Designing a minibinder against a serine/threonine protein phosphatase

The binder covers a patch of a serine/threonine protein phosphatase where a helix, neighbouring strands and loops bring hydrophobic side chains together with acidic ones. Nothing here comes from a binding experiment: every structure and every effect is computed.

Target sequence: MPPESWIEHRRPGDRERLGWIRPDGDGFVAHDALGREATGTVDWLTAEEALEERGLHWLADLYQLDLPDGTRERVRIVEVTPERVVVKVDDFGAVDVVTASYVLPFPAPDTLRPFEGDASTFEGGLLPA

Starting binder: QKHKYYNSAFYELFQRYDALLYAYRELRKSAGEMSKSEYEELEEFLKEEIDEVMKELIELLRQ

Folding the sequences together gives this model.
Amino acid sequence: MPPESWIEHRRPGDRERLGWIRPDGDGFVAHDALGREATGTVDWLTAEEALEERGLHWLADLYQLDLPDGTRERVRIVEVTPERVVVKVDDFGAVDVVTASYVLPFPAPDTLRPFEGDASTFEGGLLPA
Amino acid sequence: QKHKYYNSAFYELFQRYDALLYAYRELRKSAGEMSKSEYEELEEFLKEEIDEVMKELIELLRQ
């Protein structure tokens, strides 16, 4: 659960939660939809603009999840709530394949990072441009 | 009427925020009509005022 001092910031048009903004010293820090710091300490308007510029489209990106055994899974985010983040091992676009899921804490841990590989070598993971 | 009073305090602060945001947007539209130093002074003033409004809003939420 995000702390009480974190103020939700929502898009005016559709009221989707873009993240949170919290006080920090003489300024504010923005937290993205995964609860991770999106800015350093900035003025309020800069924090809002950072979240609005980022939007939510990036949640549909491909990610990698570092596992305790030292391996990495290629995953997609399937649920984000203030209580948890759920990811699913990418199914390469195969609608009938059931793949493993992992329940992660909120804010999302540093083990969940944007995928750094070549998506085209993945074949089933191509995203619309 | 506790809810009515509380909503009124938030409404007043949100109205101040909206007015400051409007002024900021108008300033950005006017950037080509003033010197860089004039723009930066006004921008800094508006950002500082917005920060103060948001600090007041956050403090009110803690009550």

The 63-residue binder uses two helices. From the first, Tyr17, Tyr24 and Arg28 reach the target's Glu48, Leu45 and Glu49, respectively. The second, from Lys47 to Ile58, lies across the target's Asp43, Trp44, Phe28, Asp26, Pro23 and Ile7. Each candidate is made from, and compared with, the best design so far, called the parent. Substitutions always refer to the binder.

1. What does R28Y do in the first helix? Prediction: It ranks far worse. Arg28 forms a salt bridge with the target's Glu49, and with tyrosine there is no reliable model of the complex. Tyrosine is uncharged, so the lost charge pairing is a likely cause.

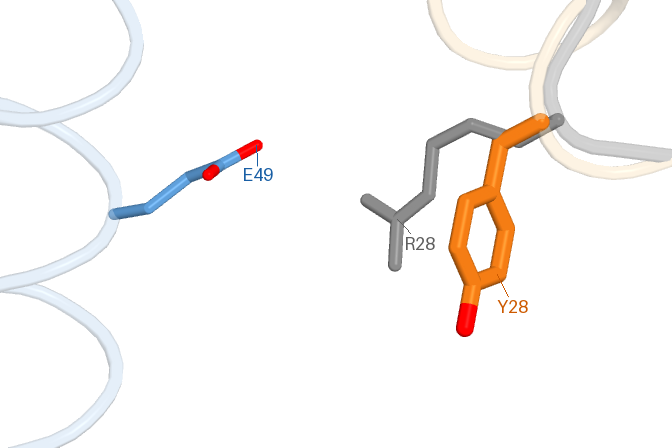
R28Y near target Glu49, overlaid on the parent's pose, with the old side chain gray, the new one orange and target residues blue. Here and below, any dashes link polar atoms that lie close in one sampled model; some don't hold up in repeat predictions, and the text doesn't count them.

2. How do L21F, Y24L and I58V fare together? Prediction: Computed binding goes down sharply. In the parent, Leu21 grazes the target's Leu45, Tyr24 rests against it, and Ile58 covers target Ile7 and Pro23. Shrinking the latter two may leave gaps, but the candidate's placement is too uncertain to tell.

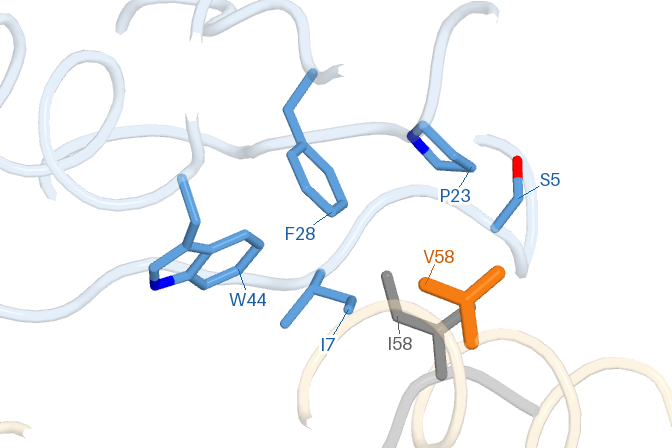
I58V with target Ser5, Ile7, Pro23, Phe28 and Trp44.

3. What follows from M54W, K55Y and L61Y in the second helix? Prediction: The set is predicted to be very harmful. Met54 sits against the target's Phe28 and Trp44, Lys55 against Asp26 and Phe28, and Leu61 just reaches Ile7. Three new aromatic side chains may crowd this surface, though no dependable pose emerges to show it.

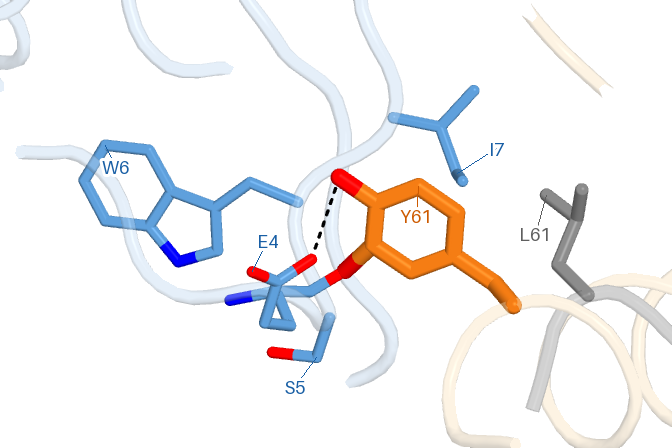
L61Y with target Glu4, Ser5, Trp6 and Ile7.

4. What about Y24M, K47R and D51P? Prediction: This candidate ranks much lower. The parent's Lys47 forms a salt bridge with target Asp43, while Asp51 hydrogen-bonds to the backbone of target Trp44. No convincing complex remains. Proline in mid-helix is a natural suspect, but the ring at position 24 is gone too.

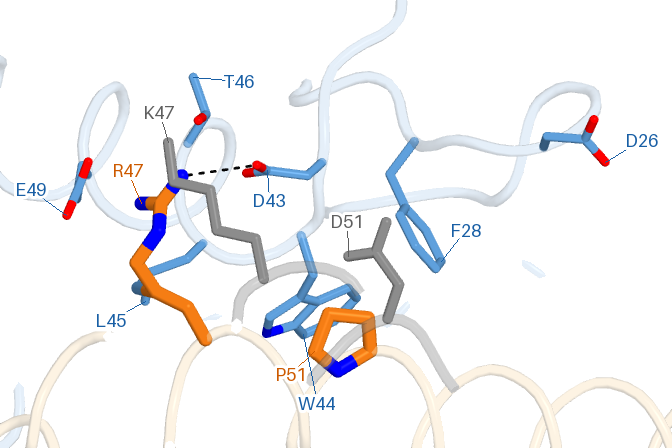
K47R and D51P with target Phe28, Asp43, Trp44 and Leu45.

5. How does the binder respond to N7I, E26R and K55H? Prediction: They are predicted to be harmless, with no clear gain, so the parent stays. Binder positions 7 and 26 have no lasting contact with the target. His55 lies against target Asp26 and Phe28 as lysine does, adding Gly27, which suggests that this position needs no full positive charge.

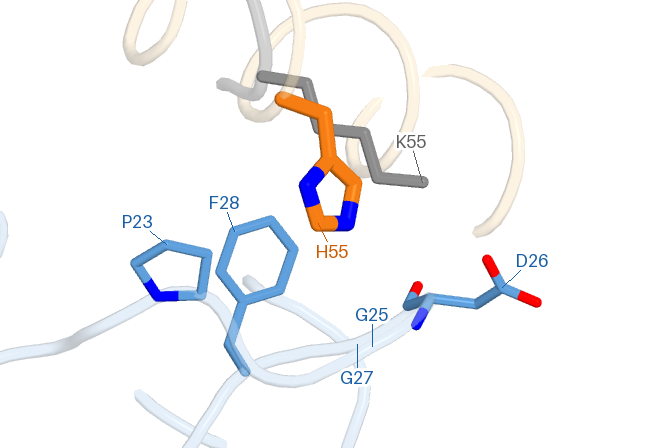
K55H with target Asp26, Gly27 and Phe28.

6. Where do H3R, K29A and D51T leave the design? Prediction: It ranks worse. Only position 51 touches the target. Threonine keeps the contact with target Phe28 and the hydrogen bond to Trp44's backbone, and removes a negative charge beside Asp43. However, binder Lys47 loses its salt bridge to Asp43, and a new one from Lys55 to target Asp26 apparently does not compensate.

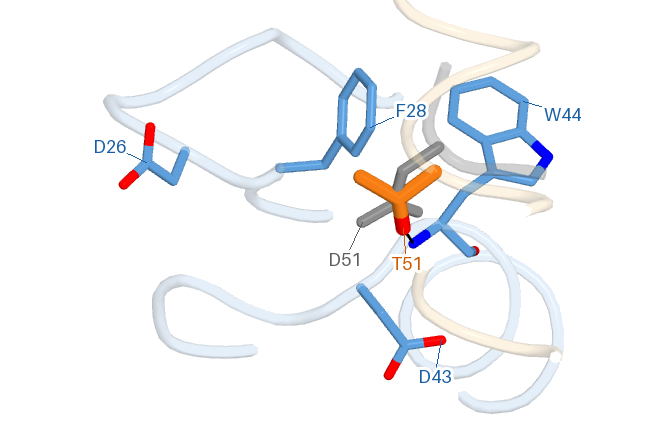
D51T with target Asp26, Phe28, Asp43 and Trp44.

7. What is the effect of L21M, Y24N and D51F? Prediction: They are predicted to weaken binding greatly, and no trustworthy pose is found. Asparagine offers the target's Leu45 little hydrophobic surface, while phenylalanine needs far more room than Asp51 occupies beside target Phe28 and Asp43. Either could be responsible.

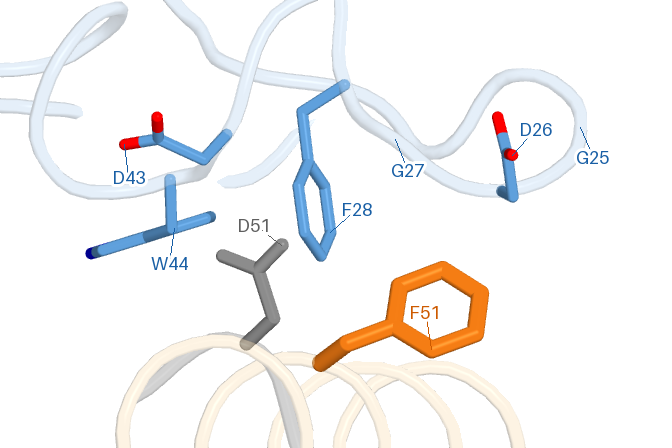
D51F with target Asp26, Phe28, Asp43 and Trp44.

8. What happens with R62T, near the end of the second helix? Prediction: It ranks better and becomes the parent. Arg62 only brushes the target's Ser5 and Pro23, whereas Thr62 settles against Glu4 and Ser5, and binder Ile58 now reaches Ser5 as well. The compact side chain probably lets this end of the helix fit more closely against the target's loop.

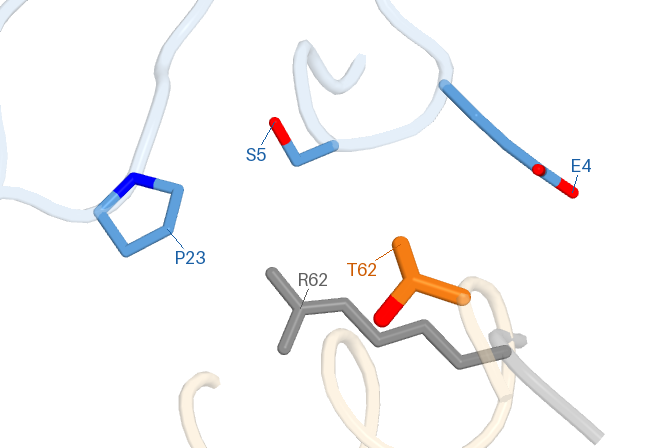
R62T with target Glu4, Ser5 and Pro23.

9. How do K2Y, L21K and K29A compare with the parent? Prediction: Computed binding goes up, and all three are carried forward. Leu21 hardly reaches the target's Leu45, but Lys21 lays its hydrocarbon stem against it and forms a salt bridge with Glu48. Positions 2 and 29 stay clear of the target, so lysine is the likeliest contributor, although it is not tested alone.

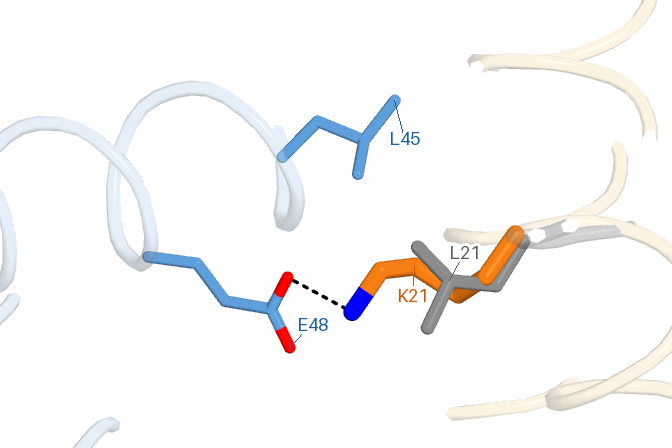
L21K with target Leu45 and Glu48.

10. What comes of Y2R, D51T and T62A? Prediction: The candidate ranks lower. Position 2 remains away from the interface. Ala62 gives up threonine's contacts with target Glu4 and Ser5, and Ile58 loses Ser5 too. With Thr51, the salt bridge from binder Lys47 to target Asp43 again disappears. These losses seem to outweigh new links from Tyr24 to target Glu49 and from Lys55 to target Asp26.

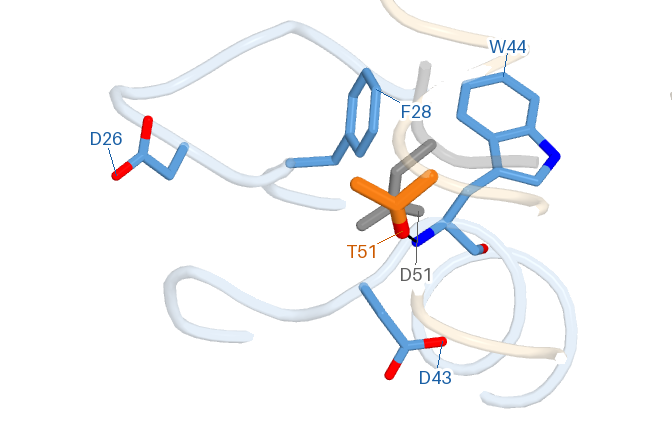
D51T with target Asp26, Phe28, Asp43 and Trp44.

11. What do Y24W, I50V and D51G bring? Prediction: Together they are predicted to strengthen binding, giving a new parent. Trp24 still covers the target's Leu45 and adds a hydrogen bond to Glu49, while Val50 keeps isoleucine's contacts with Trp44 and Leu45. Gly51 gives up the hydrogen bond to target Trp44 and only skims Phe28, but it removes the like charge beside Asp43 with the Lys47 salt bridge intact. The credit cannot be divided among the three.

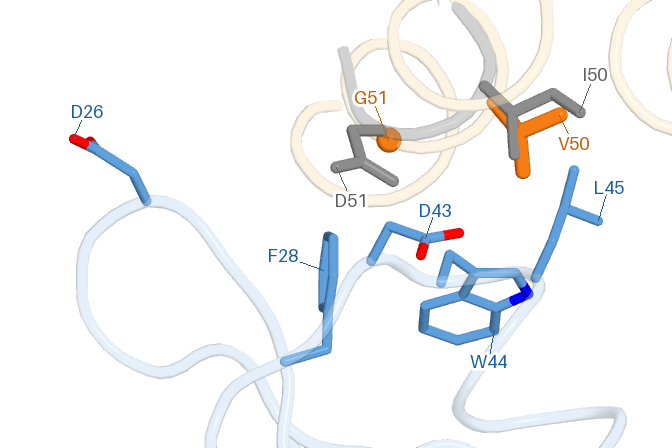
D51G and I50V with target Phe28, Asp43, Trp44 and Leu45.

12. How does the design take R28H, K47R and G51F? Prediction: It ranks far worse and cannot be placed reliably. Mostly neutral histidine is a poor substitute for Arg28 opposite target Glu49, and phenylalanine adds bulk where glycine lies near target Phe28. Arginine keeps the charge that pairs with target Asp43, but its own effect is unknown.

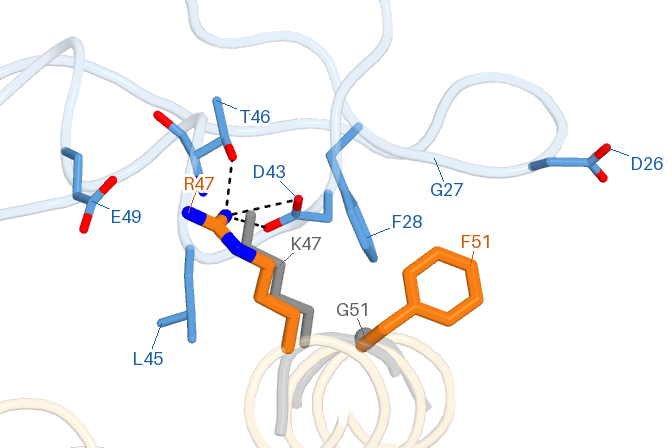
K47R and G51F with target Phe28, Asp43 and Leu45.

13. What results from W24E, K47A and V50G? Prediction: They are predicted to be severely harmful. The binder shifts to a different pose, with Glu24 against target Gly125 and Leu126. Stripping the cover from the target's Leu45 and Trp44, removing Asp43's partner and bringing a negative charge toward Glu49 plausibly spoils the original fit.

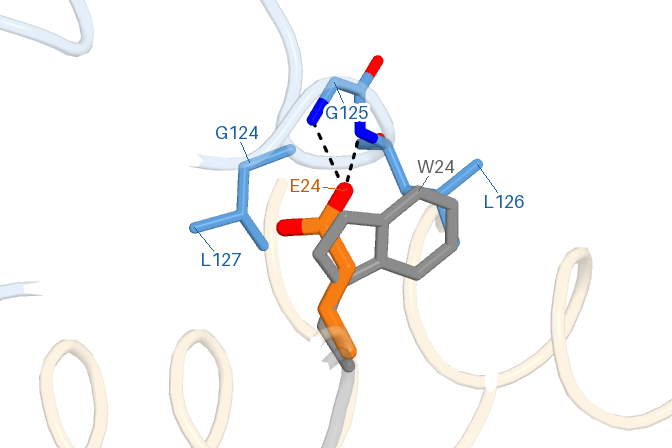
W24E with target Gly124, Gly125, Leu126 and Leu127.

14. How do W24V, M54Y and L61T perform? Prediction: Computed binding falls steeply, with no credible pose. Valine cannot offer Trp24's broad face to target Leu45 or its hydrogen bond to Glu49. Tyrosine may fit target Phe28 and Trp44 less well than flexible Met54 does. Leu61 has only glancing contacts to lose.

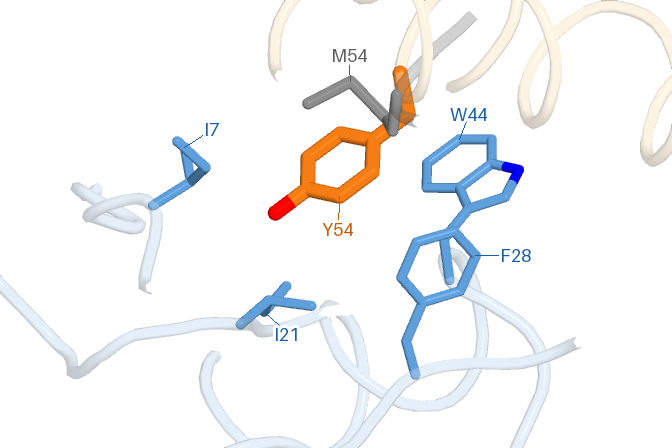
M54Y with target Ile7, Ile21, Phe28 and Trp44.

15. What happens under Y17N, R28S and L46F? Prediction: The candidate ranks much lower. Asn17 loses tyrosine's hydrogen bond to target Glu48, Ser28 loses the salt bridge to Glu49, and Phe46 loses leucine's faint contact with Leu45. Binder Trp24 also lets go of Glu49. A new contact between Met54 and target Ile7 seems small return for these polar links.

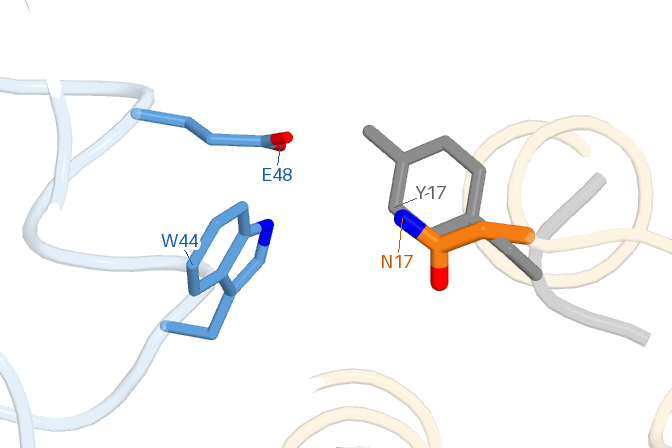
Y17N with target Trp44 and Glu48.

16. What does G51H do on its own? Prediction: It is predicted to weaken binding markedly. Histidine touches more of the target than glycine, meeting Gly27, Phe28 and Asp43 and hydrogen-bonding to Asp26's backbone. Its neighbours pay for this: Lys47 loses its salt bridge to Asp43, Met54 loses Phe28, and Lys55 loses its own bond to Asp26's backbone. The ring appears to wedge the helix out of position.

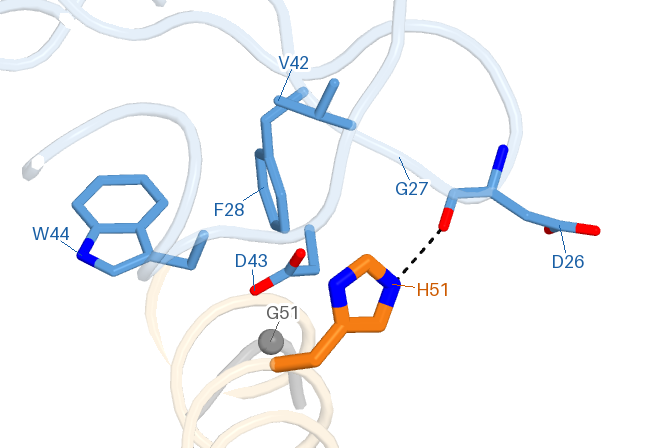
G51H with target Asp26, Gly27, Phe28 and Asp43.

17. And R28K on its own? Prediction: The ranking is about the same, and the parent is kept. Lysine preserves the salt bridge to target Glu49, although binder Lys21 slips off Leu45. Set beside tyrosine, histidine and serine, this suggests that position 28 mainly needs a positive charge on a long side chain.

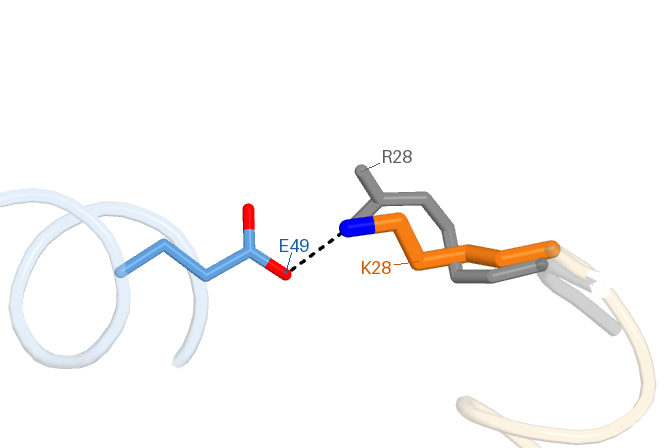
R28K with target Glu49.

18. What does L61Q change? Prediction: Computed binding holds about level, so the parent stands. Leu61 lightly touches target Glu4 and Ile7, whereas glutamine hydrogen-bonds to Glu4's backbone. The hydrogen bonds from Trp24 to target Glu49 and from Lys55 to target Asp26 drop out, perhaps offsetting that gain.

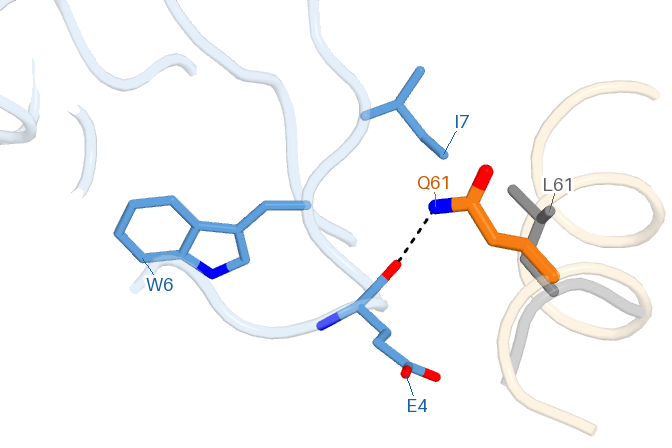
L61Q with target Glu4, Trp6 and Ile7.

19. How do K47M, K55H and L61I turn out? Prediction: They rank far worse. The binder moves, putting Met47 against target Leu126 and Ile61 along the stretch from Ile77 to Val80, while His55 has no lasting contact. Since K55H is tolerated in candidate 5, losing the charge opposite target Asp43 is a stronger suspect, though L61I is not excluded.

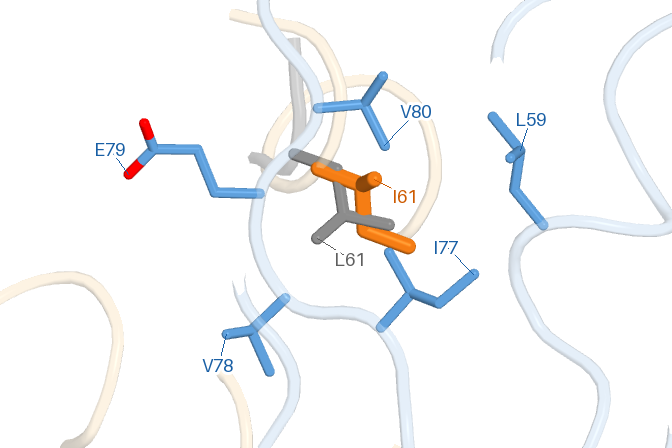
L61I with target Leu59, Ile77, Val78, Glu79 and Val80.

The best design overall is candidate 11, which carries K2Y, L21K, Y24W, K29A, I50V, D51G and R62T. It ranks far above the starting binder, and its interface is predicted with confidence.

Final binder: QYHKYYNSAFYELFQRYDALKYAWRELRASAGEMSKSEYEELEEFLKEEVGEVMKELIELLTQ

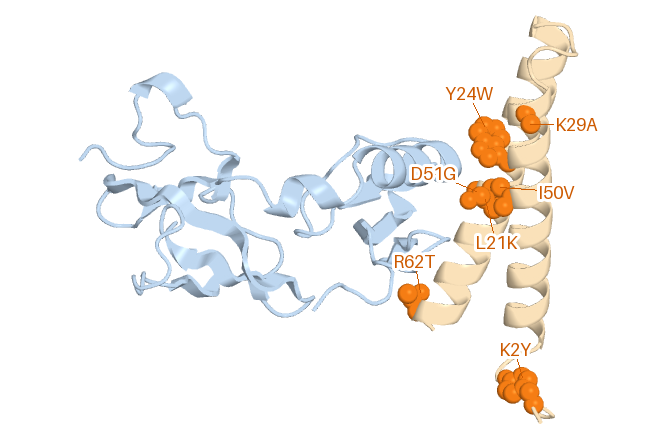
The final complex, with the target pale blue, the binder pale orange and side chains that differ from the start as orange spheres.

The predictions favor a hydrophobic centre bordered by partners for the target's acidic residues. In the centre, binder Trp24, Val50, Met54 and Ile58 cover target Leu45, Trp44, Phe28, Ile7 and Pro23. Around it, they favor arginine or lysine at 28 for target Glu49, lysine at 47 for Asp43, and Lys21 with Tyr17 for Glu48. A compact threonine at 62 suits the loop at target Glu4 and Ser5, while position 55 accepts lysine or histidine and position 61 leucine or glutamine.

The predictions also favor keeping position 51 small, as glycine, and avoiding bulk there even when it adds contacts. They disfavor removing the positive charge at 28 and, on evidence from combined substitutions only, removing it at 47, giving up the aromatic ring at 24 or introducing one at 54.